The starting design was a 124-residue nanobody (VHH) directed at a glyoxalase from Propionibacteriales, whose sequence here may represent a single domain. All structures and binding outcomes below came from computation, not measurement.

Target sequence: MNQVVHFEIVGADAARLQAYYAELFGWTYAVGDAVSPEVAAPGTYGFVQAGLNGGVAGGDSARTVIYVGVDDVGLALGHAERLGGKRVFGPLGTPGQLVIGQFTDPAGNLIGVAGSK

Starting nanobody: QVQLQESGGGLVQTGGSLRLSCKASGRPFSKLSMAWSRQAPGKQREFVASILSFRDLTYYSGSVKGRFTVSRDNAKETVYLQMNDLKPEDSAVYYCAASMNSFVGDDIGAYPYWGRGTQVTVSS

This is the structural model for those sequences.
């Protein structure tokens, strides 16, 4: 069974969004770069541990994404497409490092996958 | 709260090897992503290597790739940096760092916990 391994919340003003969840939920951040600019604007990724590993970051459109751990991101994205989903991006990253991708399911929900290749 | 203790620094000749250790406590070690950085006199701290809690994925700076190996022993709650083929340019204070986040990578700004450092000096 593949598990959810990370969550990601993105909005236009990363610092304001990070402050919002810091006030609301007591979240604290280490701010840096995401592993890829495809997921967040440079320097805006607020890494958080909130029971599940997550990030609160800057980007052009507001979204919330869960990431499911898989052995092979490219194969998972291809399988998602065959089941009626649409690839958004990926596989992105170097094999042996963090590789990620995103797709929409048949209902249009944005879902991420993460793995080693 | 994560406490980090580095050890294994010292003086070594060019071409030699050294293994650094960093013991972590305060949080479950298997949930920590661990990193090594270094700082030479008059320079900014720079990323060296990391090993993520997510699937033990590793990152290396270009200057150390192929010569250094990061690894972890969860039973000993310790991360290691094996440094081979050492060069005078590798002389620095080496710092251990940790994050509770499994998706951190090679950006030292994403690691909130830091050790006190251990000196590595590579002689000509």
């Amino acid at each position: 069974m593949n598990q959810v391994v990370h969550f990601e919340i993105v909005g236009a003003d990363a610092a304001r969004l990070q402050a919002y969840y810091a006030e609301l939920f007591g979240w604290t951040y280490a701010v840096g770069d995401a592993v890829s600019p495809e997921v967040a604007a440079p320097g805006t990724y607020g890494f958080v541990q909130a029971g599940l590993n997550g990030g609160v970051a800057g980007g052009d459109s507001a979204r919330t994404v869960i990431y499911v751990g898989v052995d092979d991101v490219g194969l998972a994205l291809g399988h998602a497409e065959r089941l009626g989903g649409k690839r958004v991006f990926g596989p992105l990253g170097t094999p042996g490092q963090l590789v990620i991708g995103q797709f929409t399911d048949p209902a249009g929900n944005l879902i991420g996958v993460a793995g080693s290749k | 709260q994560v406490q980090l203790q580095e050890s294994g620094g010292g003086l070594v000749q060019t071409g030699g090897s050294l293994r650094l250790s960093c013991k972590a406590s305060g949080r479950p070690f298997s949930k920590l992503s661990m990193a090594w950085s270094r700082q030479a006199p008059g320079k900014q701290r720079e990323f060296v290597a990391s090993i993520l809690s997510f699937r033990d994925l590793t990152y290396y700076s270009g200057s150390v790739k192929g010569r250094f190996t990061v690894s972890r022993d969860n039973a000993k709650e310790t991360v290691y940096l094996q440094m081979n083929d050492l060069k005078p340019e590798d002389s620095a204070v080496y710092y251990c760092a940790a994050s509770m986040n499994s998706f951190v990578g090679d950006d030292i700004g994403a690691y909130p916990y830091w050790g006190r450092g251990t000196q590595v000096t590579v002689s000509s």

Residues are numbered sequentially along each chain, not by an antibody convention.

The nanobody met the target through CDR2 and CDR3. Its Phe54 and Phe103 shared a largely hydrophobic patch around target Val5, Leu98 and Ala114. Nearby, its Arg55 paired with target Asp71, while its Leu57 and Tyr59 lay along the target loop carrying Gln97. From CDR3, Asn101, Val104 and Ala110 gathered around target Phe47. This design was the first lead.

## Candidate 1: N101V

Binder Asn101 packed against target Phe47 and hydrogen-bonded to the backbone of Val48 and Gly54. For N101V, the predicted call was much worse. No reliable pose emerged. Valine is branched close to the backbone and has no polar group, so it may have fitted poorly against this stretch of target main chain.

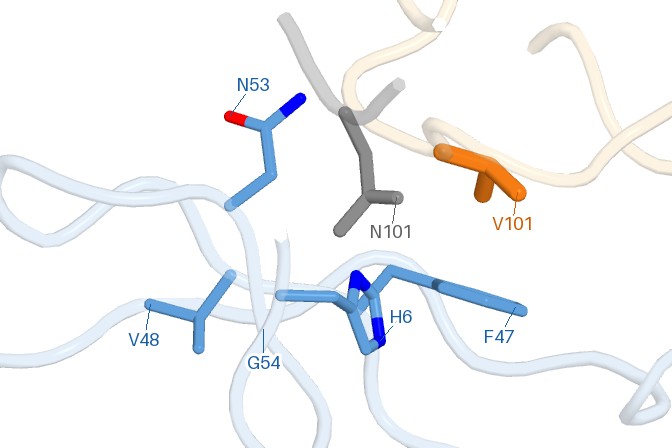
N101V near target Phe47, Val48 and Gly54, with the old side chain in gray, the new one in orange and target residues in blue. Here and below, any dashes link polar atoms that lie close in one sampled model; the text goes by what most predictions agree on, which may be fewer bonds.

## Candidate 2: V104I/D107S/P112V

Binder Val104 rested on target Phe47, and binder Pro112 on target Ala30. Binder Asp107 hydrogen-bonded to the backbone of target Asp33, close to that residue's own negative charge. The run predicted a boost in binding, and V104I/D107S/P112V became the current lead.

Ile104 stayed on Phe47, Val112 only grazed Ala30, and Ser107 kept the hydrogen bond without the charge. Relief of repulsion was a plausible reason, but this candidate could not separate the three replacements.

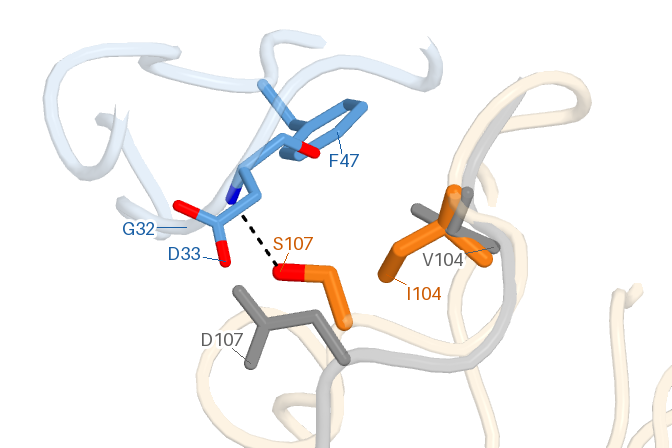
D107S and V104I beside target Gly32, Asp33 and Phe47.

## Candidate 3: F54Y

In the current lead, binder Phe54 lay against target Val5, Leu98, Ala114 and Gly115. With F54Y, predicted affinity stayed about the same, and the lead was retained. Tyrosine preserved that packing and added a hydrogen bond to the Ala114 backbone. The bond may only have repaid the cost of taking the hydroxyl out of water.

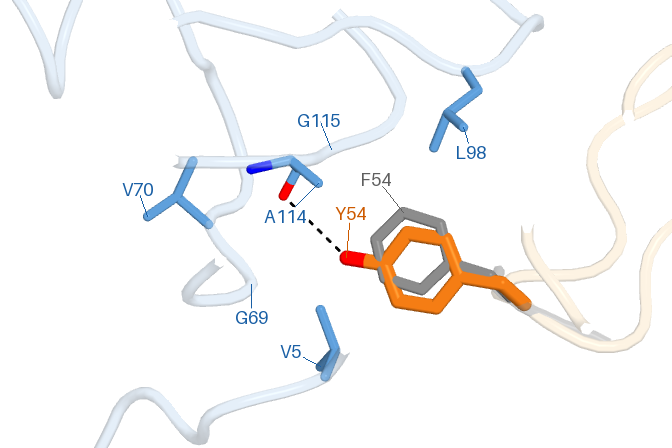
F54Y among target Val5, Leu98, Ala114 and Gly115.

## Candidate 4: S107L

Binder Ser107 formed a hydrogen bond with the backbone of target Asp33. In simulations, S107L bound far less favorably than the current lead. Leucine reached target Gly32 and Phe47 but gave up the hydrogen bond, which both aspartate and serine had made. Hydrophobic contact was apparently a poor substitute for that polar link.

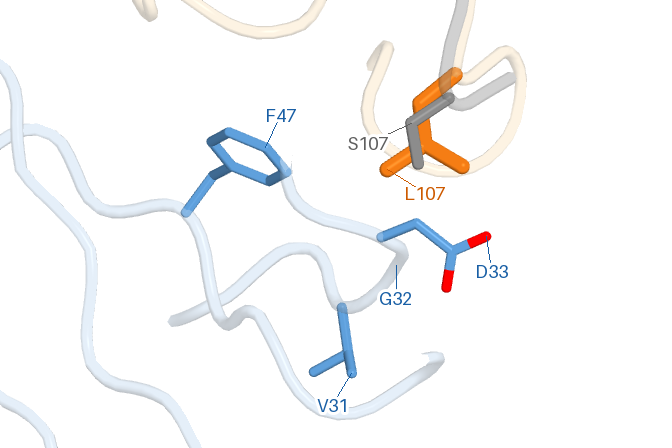
S107L next to target Gly32, Asp33 and Phe47.

## Candidate 5: L57F

Binder Leu57 touched target Gln97, Leu98 and Ser116. The computed verdict on L57F was much worse. Phenylalanine kept those neighbors and reached Gly96 and Gly115, while the backbone of binder Thr58 gained a hydrogen bond to target Gln97. These contacts did not explain the loss, though the rigid ring may have crowded the site.

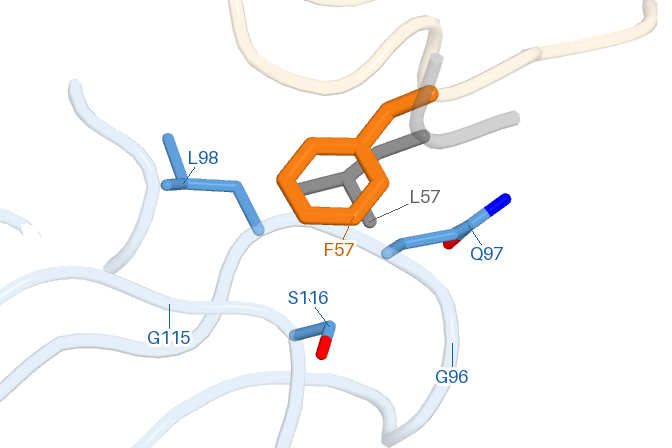
L57F with target Gly96, Gln97, Leu98, Gly115 and Ser116.

## Candidate 6: L57Y

L57Y put a hydroxyl-bearing ring in place of the same leucine, beside target Gln97, Leu98 and Ser116. According to the run, this appeared to compromise binding severely. The complex could not be modelled with confidence. Since phenylalanine had also fared badly, bulk was a likelier cause than the hydroxyl.

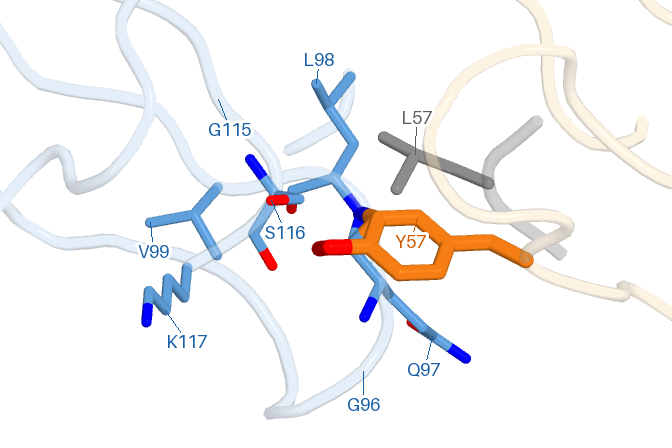
L57Y near target Gln97, Leu98 and Ser116.

## Candidate 7: R55S

Binder Arg55 formed a salt bridge with target Asp71. Predicted affinity for R55S fell sharply, and no dependable pose was found. Serine has neither the charge nor the reach to replace arginine here, which suggested that the ion pair helped hold CDR2 in place.

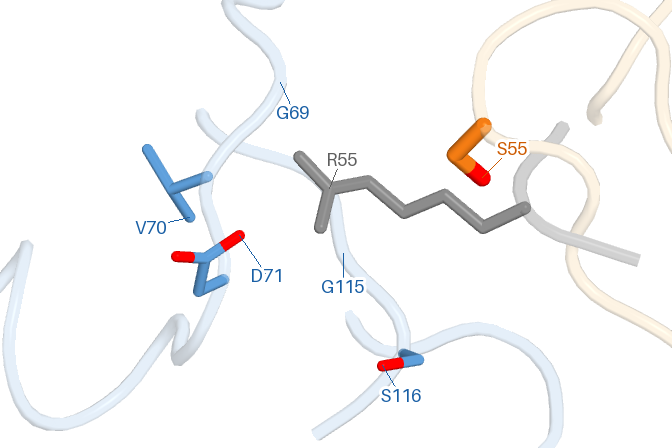
R55S near target Val70 and Asp71.

## Candidate 8: F103G

Binder Phe103 nestled among target Val5, His6, Tyr67, Leu98 and Ala114. The simulated F103G variant bound far less favorably than the current lead, and its placement was uncertain. Removing the ring probably left this patch unfilled, and glycine may also have loosened CDR3.

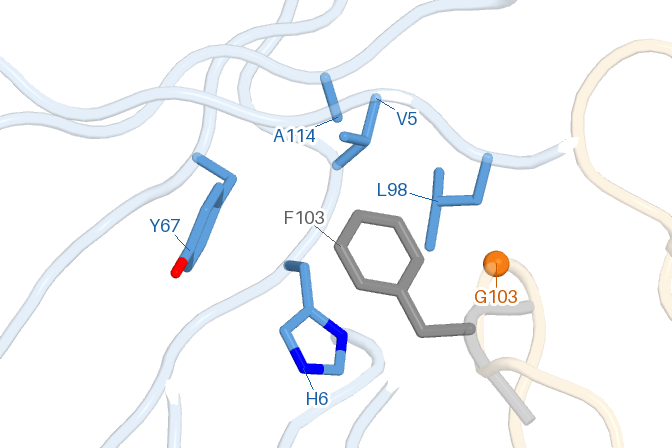
F103G laid onto the earlier design's pose, with target Val5, His6, Tyr67, Leu98 and Ala114.

## Candidate 9: N101S

In the current lead, binder Asn101 touched target Phe47 and hydrogen-bonded to the backbone of target Gly54. For N101S, the predicted call was no real difference, so asparagine stayed. Serine kept the Phe47 contact without the hydrogen bond, which therefore seemed dispensable. Taken with valine, this pointed to a need for a compact polar residue rather than for one particular bond.

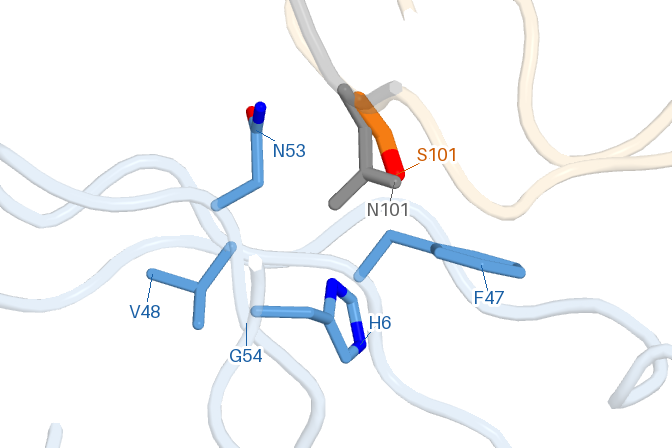
N101S beside target Phe47, Val48 and Gly54.

## Candidate 10: F54M/L57Q/I104L

Binder Phe54 sat on the patch around target Val5 and Ala114, binder Leu57 against target Gln97, Leu98 and Ser116, and binder Ile104 on target Phe47. The run predicted that F54M/L57Q/I104L would badly weaken binding, and it gave no trustworthy pose. Losing the ring, adding a polar side chain or shifting a branch point could each have disturbed the packing, so none could be singled out.

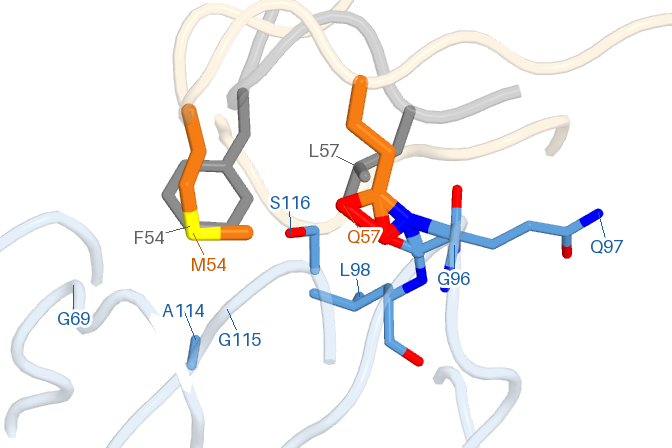
F54M and L57Q near target Gln97, Leu98, Ala114, Gly115 and Ser116.

## Candidate 11: F54Y/L57M/I104L

F54Y/L57M/I104L changed the same binder positions, which faced the target's Val5 patch, Gln97 loop and Phe47, respectively. Predicted affinity dropped steeply, with no convincing pose. F54Y alone had been neutral, so suspicion fell on L57M, I104L or the combination. I104L was shared with the previous candidate but had not been tested alone.

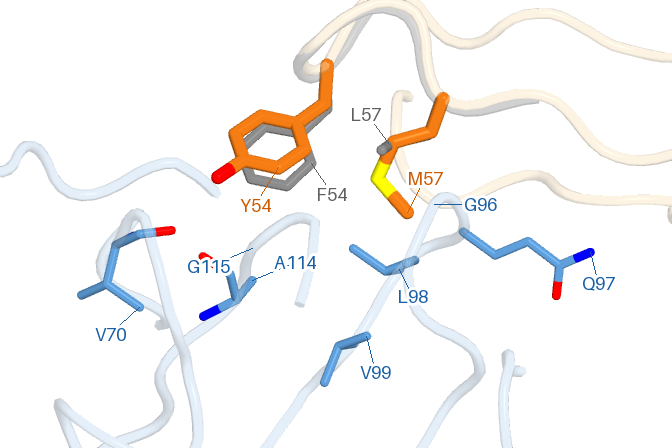
F54Y and L57M laid onto the earlier design's pose, near target Gln97, Leu98, Ala114 and Gly115.

## Candidate 12: Y59S/N101G/G109L

Binder Tyr59 packed against target Gln97 and hydrogen-bonded to the Leu98 backbone. Binder Asn101 met target Phe47 and Gly54, and binder Gly109 just brushed target Val31. In simulations, Y59S/N101G/G109L bound much less favorably than the current lead, and its position was unresolved. Two contacting side chains were cut back while bulk replaced a loop glycine, and any of these could have been responsible.

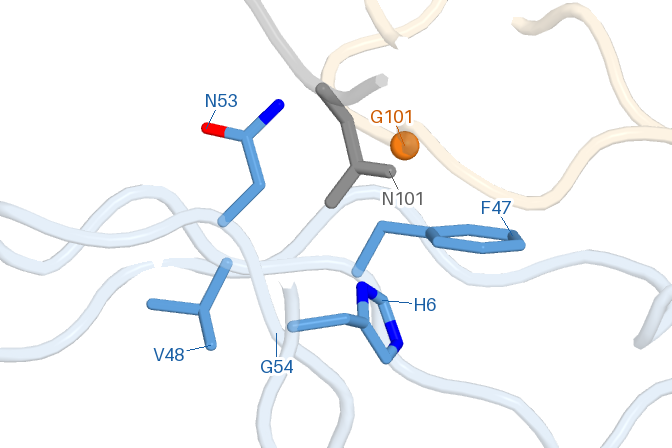
N101G near target Phe47, Val48 and Gly54.

## Candidate 13: L57W

L57W placed tryptophan where binder Leu57 met target Gln97, Leu98 and Ser116. The computed call was far worse, without a credible pose. Phenylalanine, tyrosine and tryptophan had now all fared badly here, consistent with too little room for an aromatic ring.

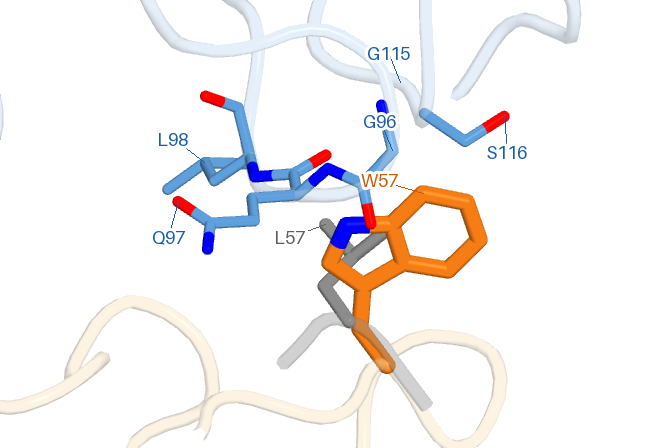
L57W beside target Gln97, Leu98 and Ser116.

## Candidate 14: I104V

Binder Ile104 leaned on target Phe47, and I104V restored the starting residue. The run predicted improved binding, and this became the current lead, with D107S and P112V retained.

Valine touched the same ring, so the contacts did not reveal why, though the smaller side chain may have fitted more easily. The result also implied that the gain in candidate 2 had come from D107S, P112V or both.

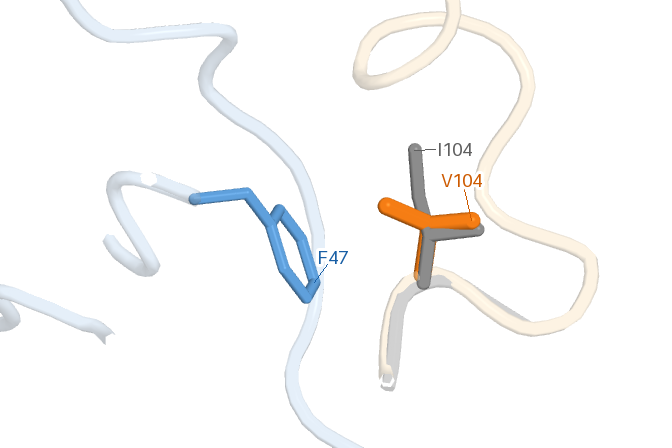
I104V against target Phe47.

## Candidate 15: F54Y

F54Y was tested on the new lead, where binder Phe54 still covered target Val5, Leu98, Ala114 and Gly115. Predicted affinity was essentially unchanged, and phenylalanine was kept. Tyrosine again hydrogen-bonded to the Ala114 backbone, although its packing was now confined to Val5 and Leu98. In both backgrounds, the ring seemed to matter more than the hydroxyl.

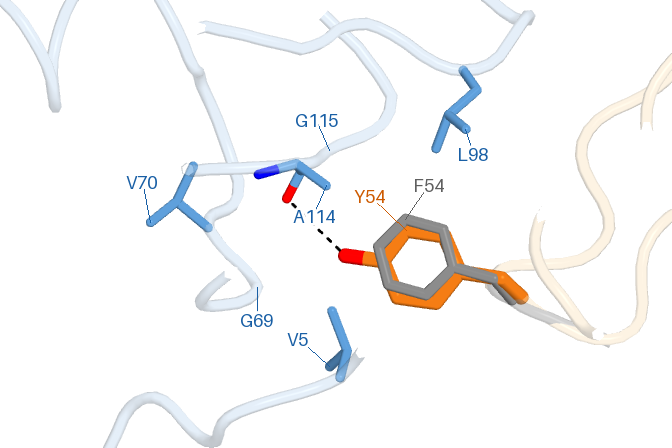
F54Y with target Val5, Leu98, Ala114 and Gly115.

## Candidate 16: F54G

F54G removed the binder ring that lay against target Val5, Leu98, Ala114 and Gly115. The simulated variant bound far less favorably than the current lead and could not be placed reliably. Together with the tolerance for tyrosine, this suggested that the patch needed a large side chain to cover it.

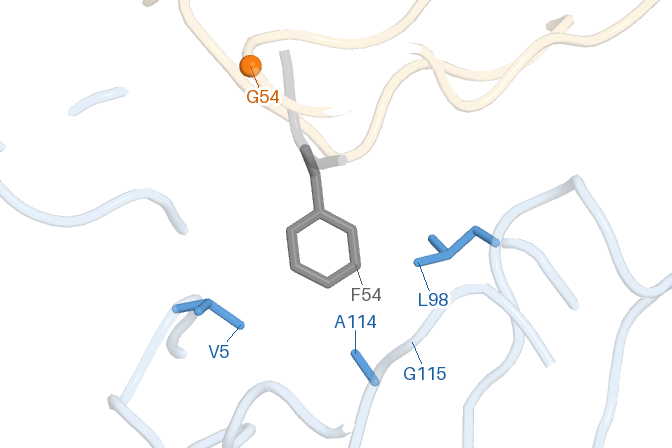
F54G laid onto the earlier design's pose, with target Val5, Leu98, Ala114 and Gly115.

## Candidate 17: L57A

L57A shortened the binder leucine that touched target Gln97, Leu98 and Ser116. The predicted call was better, and the replacement entered the current lead.

Alanine touched only Gln97, but binder Arg55 now packed against target Gly115 and Ser116, and binder Phe103 gained contact with target Tyr67. Trimming the side chain probably let its neighbors settle closer, in keeping with the poor showing of large rings here.

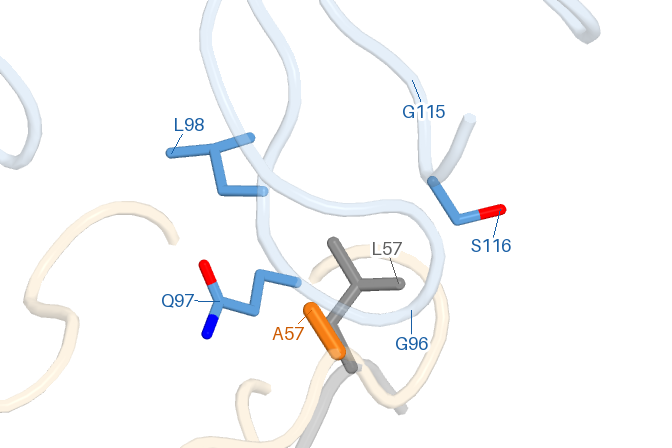
L57A near target Gln97, Leu98, Gly115 and Ser116.

## What the target favored

Candidate 17 was the best design overall, differing from the start by L57A/D107S/P112V. It was predicted to bind far better than the starting nanobody, with a confidently modelled interface.

Final nanobody: QVQLQESGGGLVQTGGSLRLSCKASGRPFSKLSMAWSRQAPGKQREFVASILSFRDATYYSGSVKGRFTVSRDNAKETVYLQMNDLKPEDSAVYYCAASMNSFVGDSIGAYVYWGRGTQVTVSS

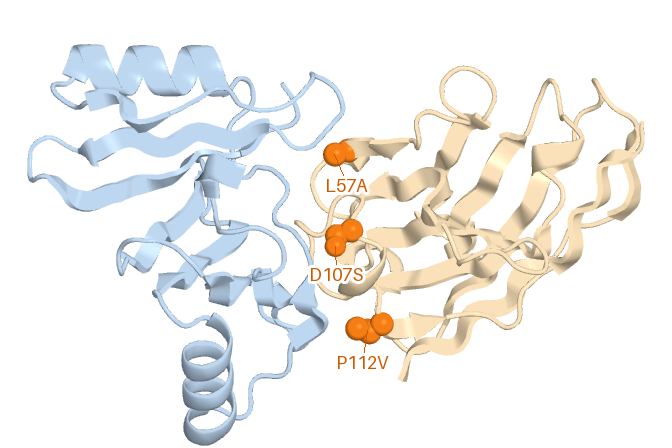
The whole final complex, with the target in pale blue, the binder in pale orange and side chains that differ from the start as orange spheres.

The predictions favored an interface carried by aromatic rings at binder positions 54 and 103, over the target's Val5, Leu98 and Ala114, with Arg55 opposite target Asp71. Tyrosine served as well as phenylalanine at position 54. Binder Tyr59 also stayed against the target's Gln97 loop, though its contribution was never isolated.

Around these anchors, the predictions favored compact side chains: alanine at binder position 57, asparagine or serine at 101, and valine at 104 against target Phe47. Serine at 107 offered an uncharged hydrogen bond to the target's Asp33 backbone, although its benefit was not separated from that of Val112.

They argued against stripping away either anchoring ring or the arginine's charge, and against aromatic bulk at 57, valine at 101 or leucine at 107. Additional contacts alone did not make a better predicted binder, and at positions 57 and 104 a smaller side chain came out ahead.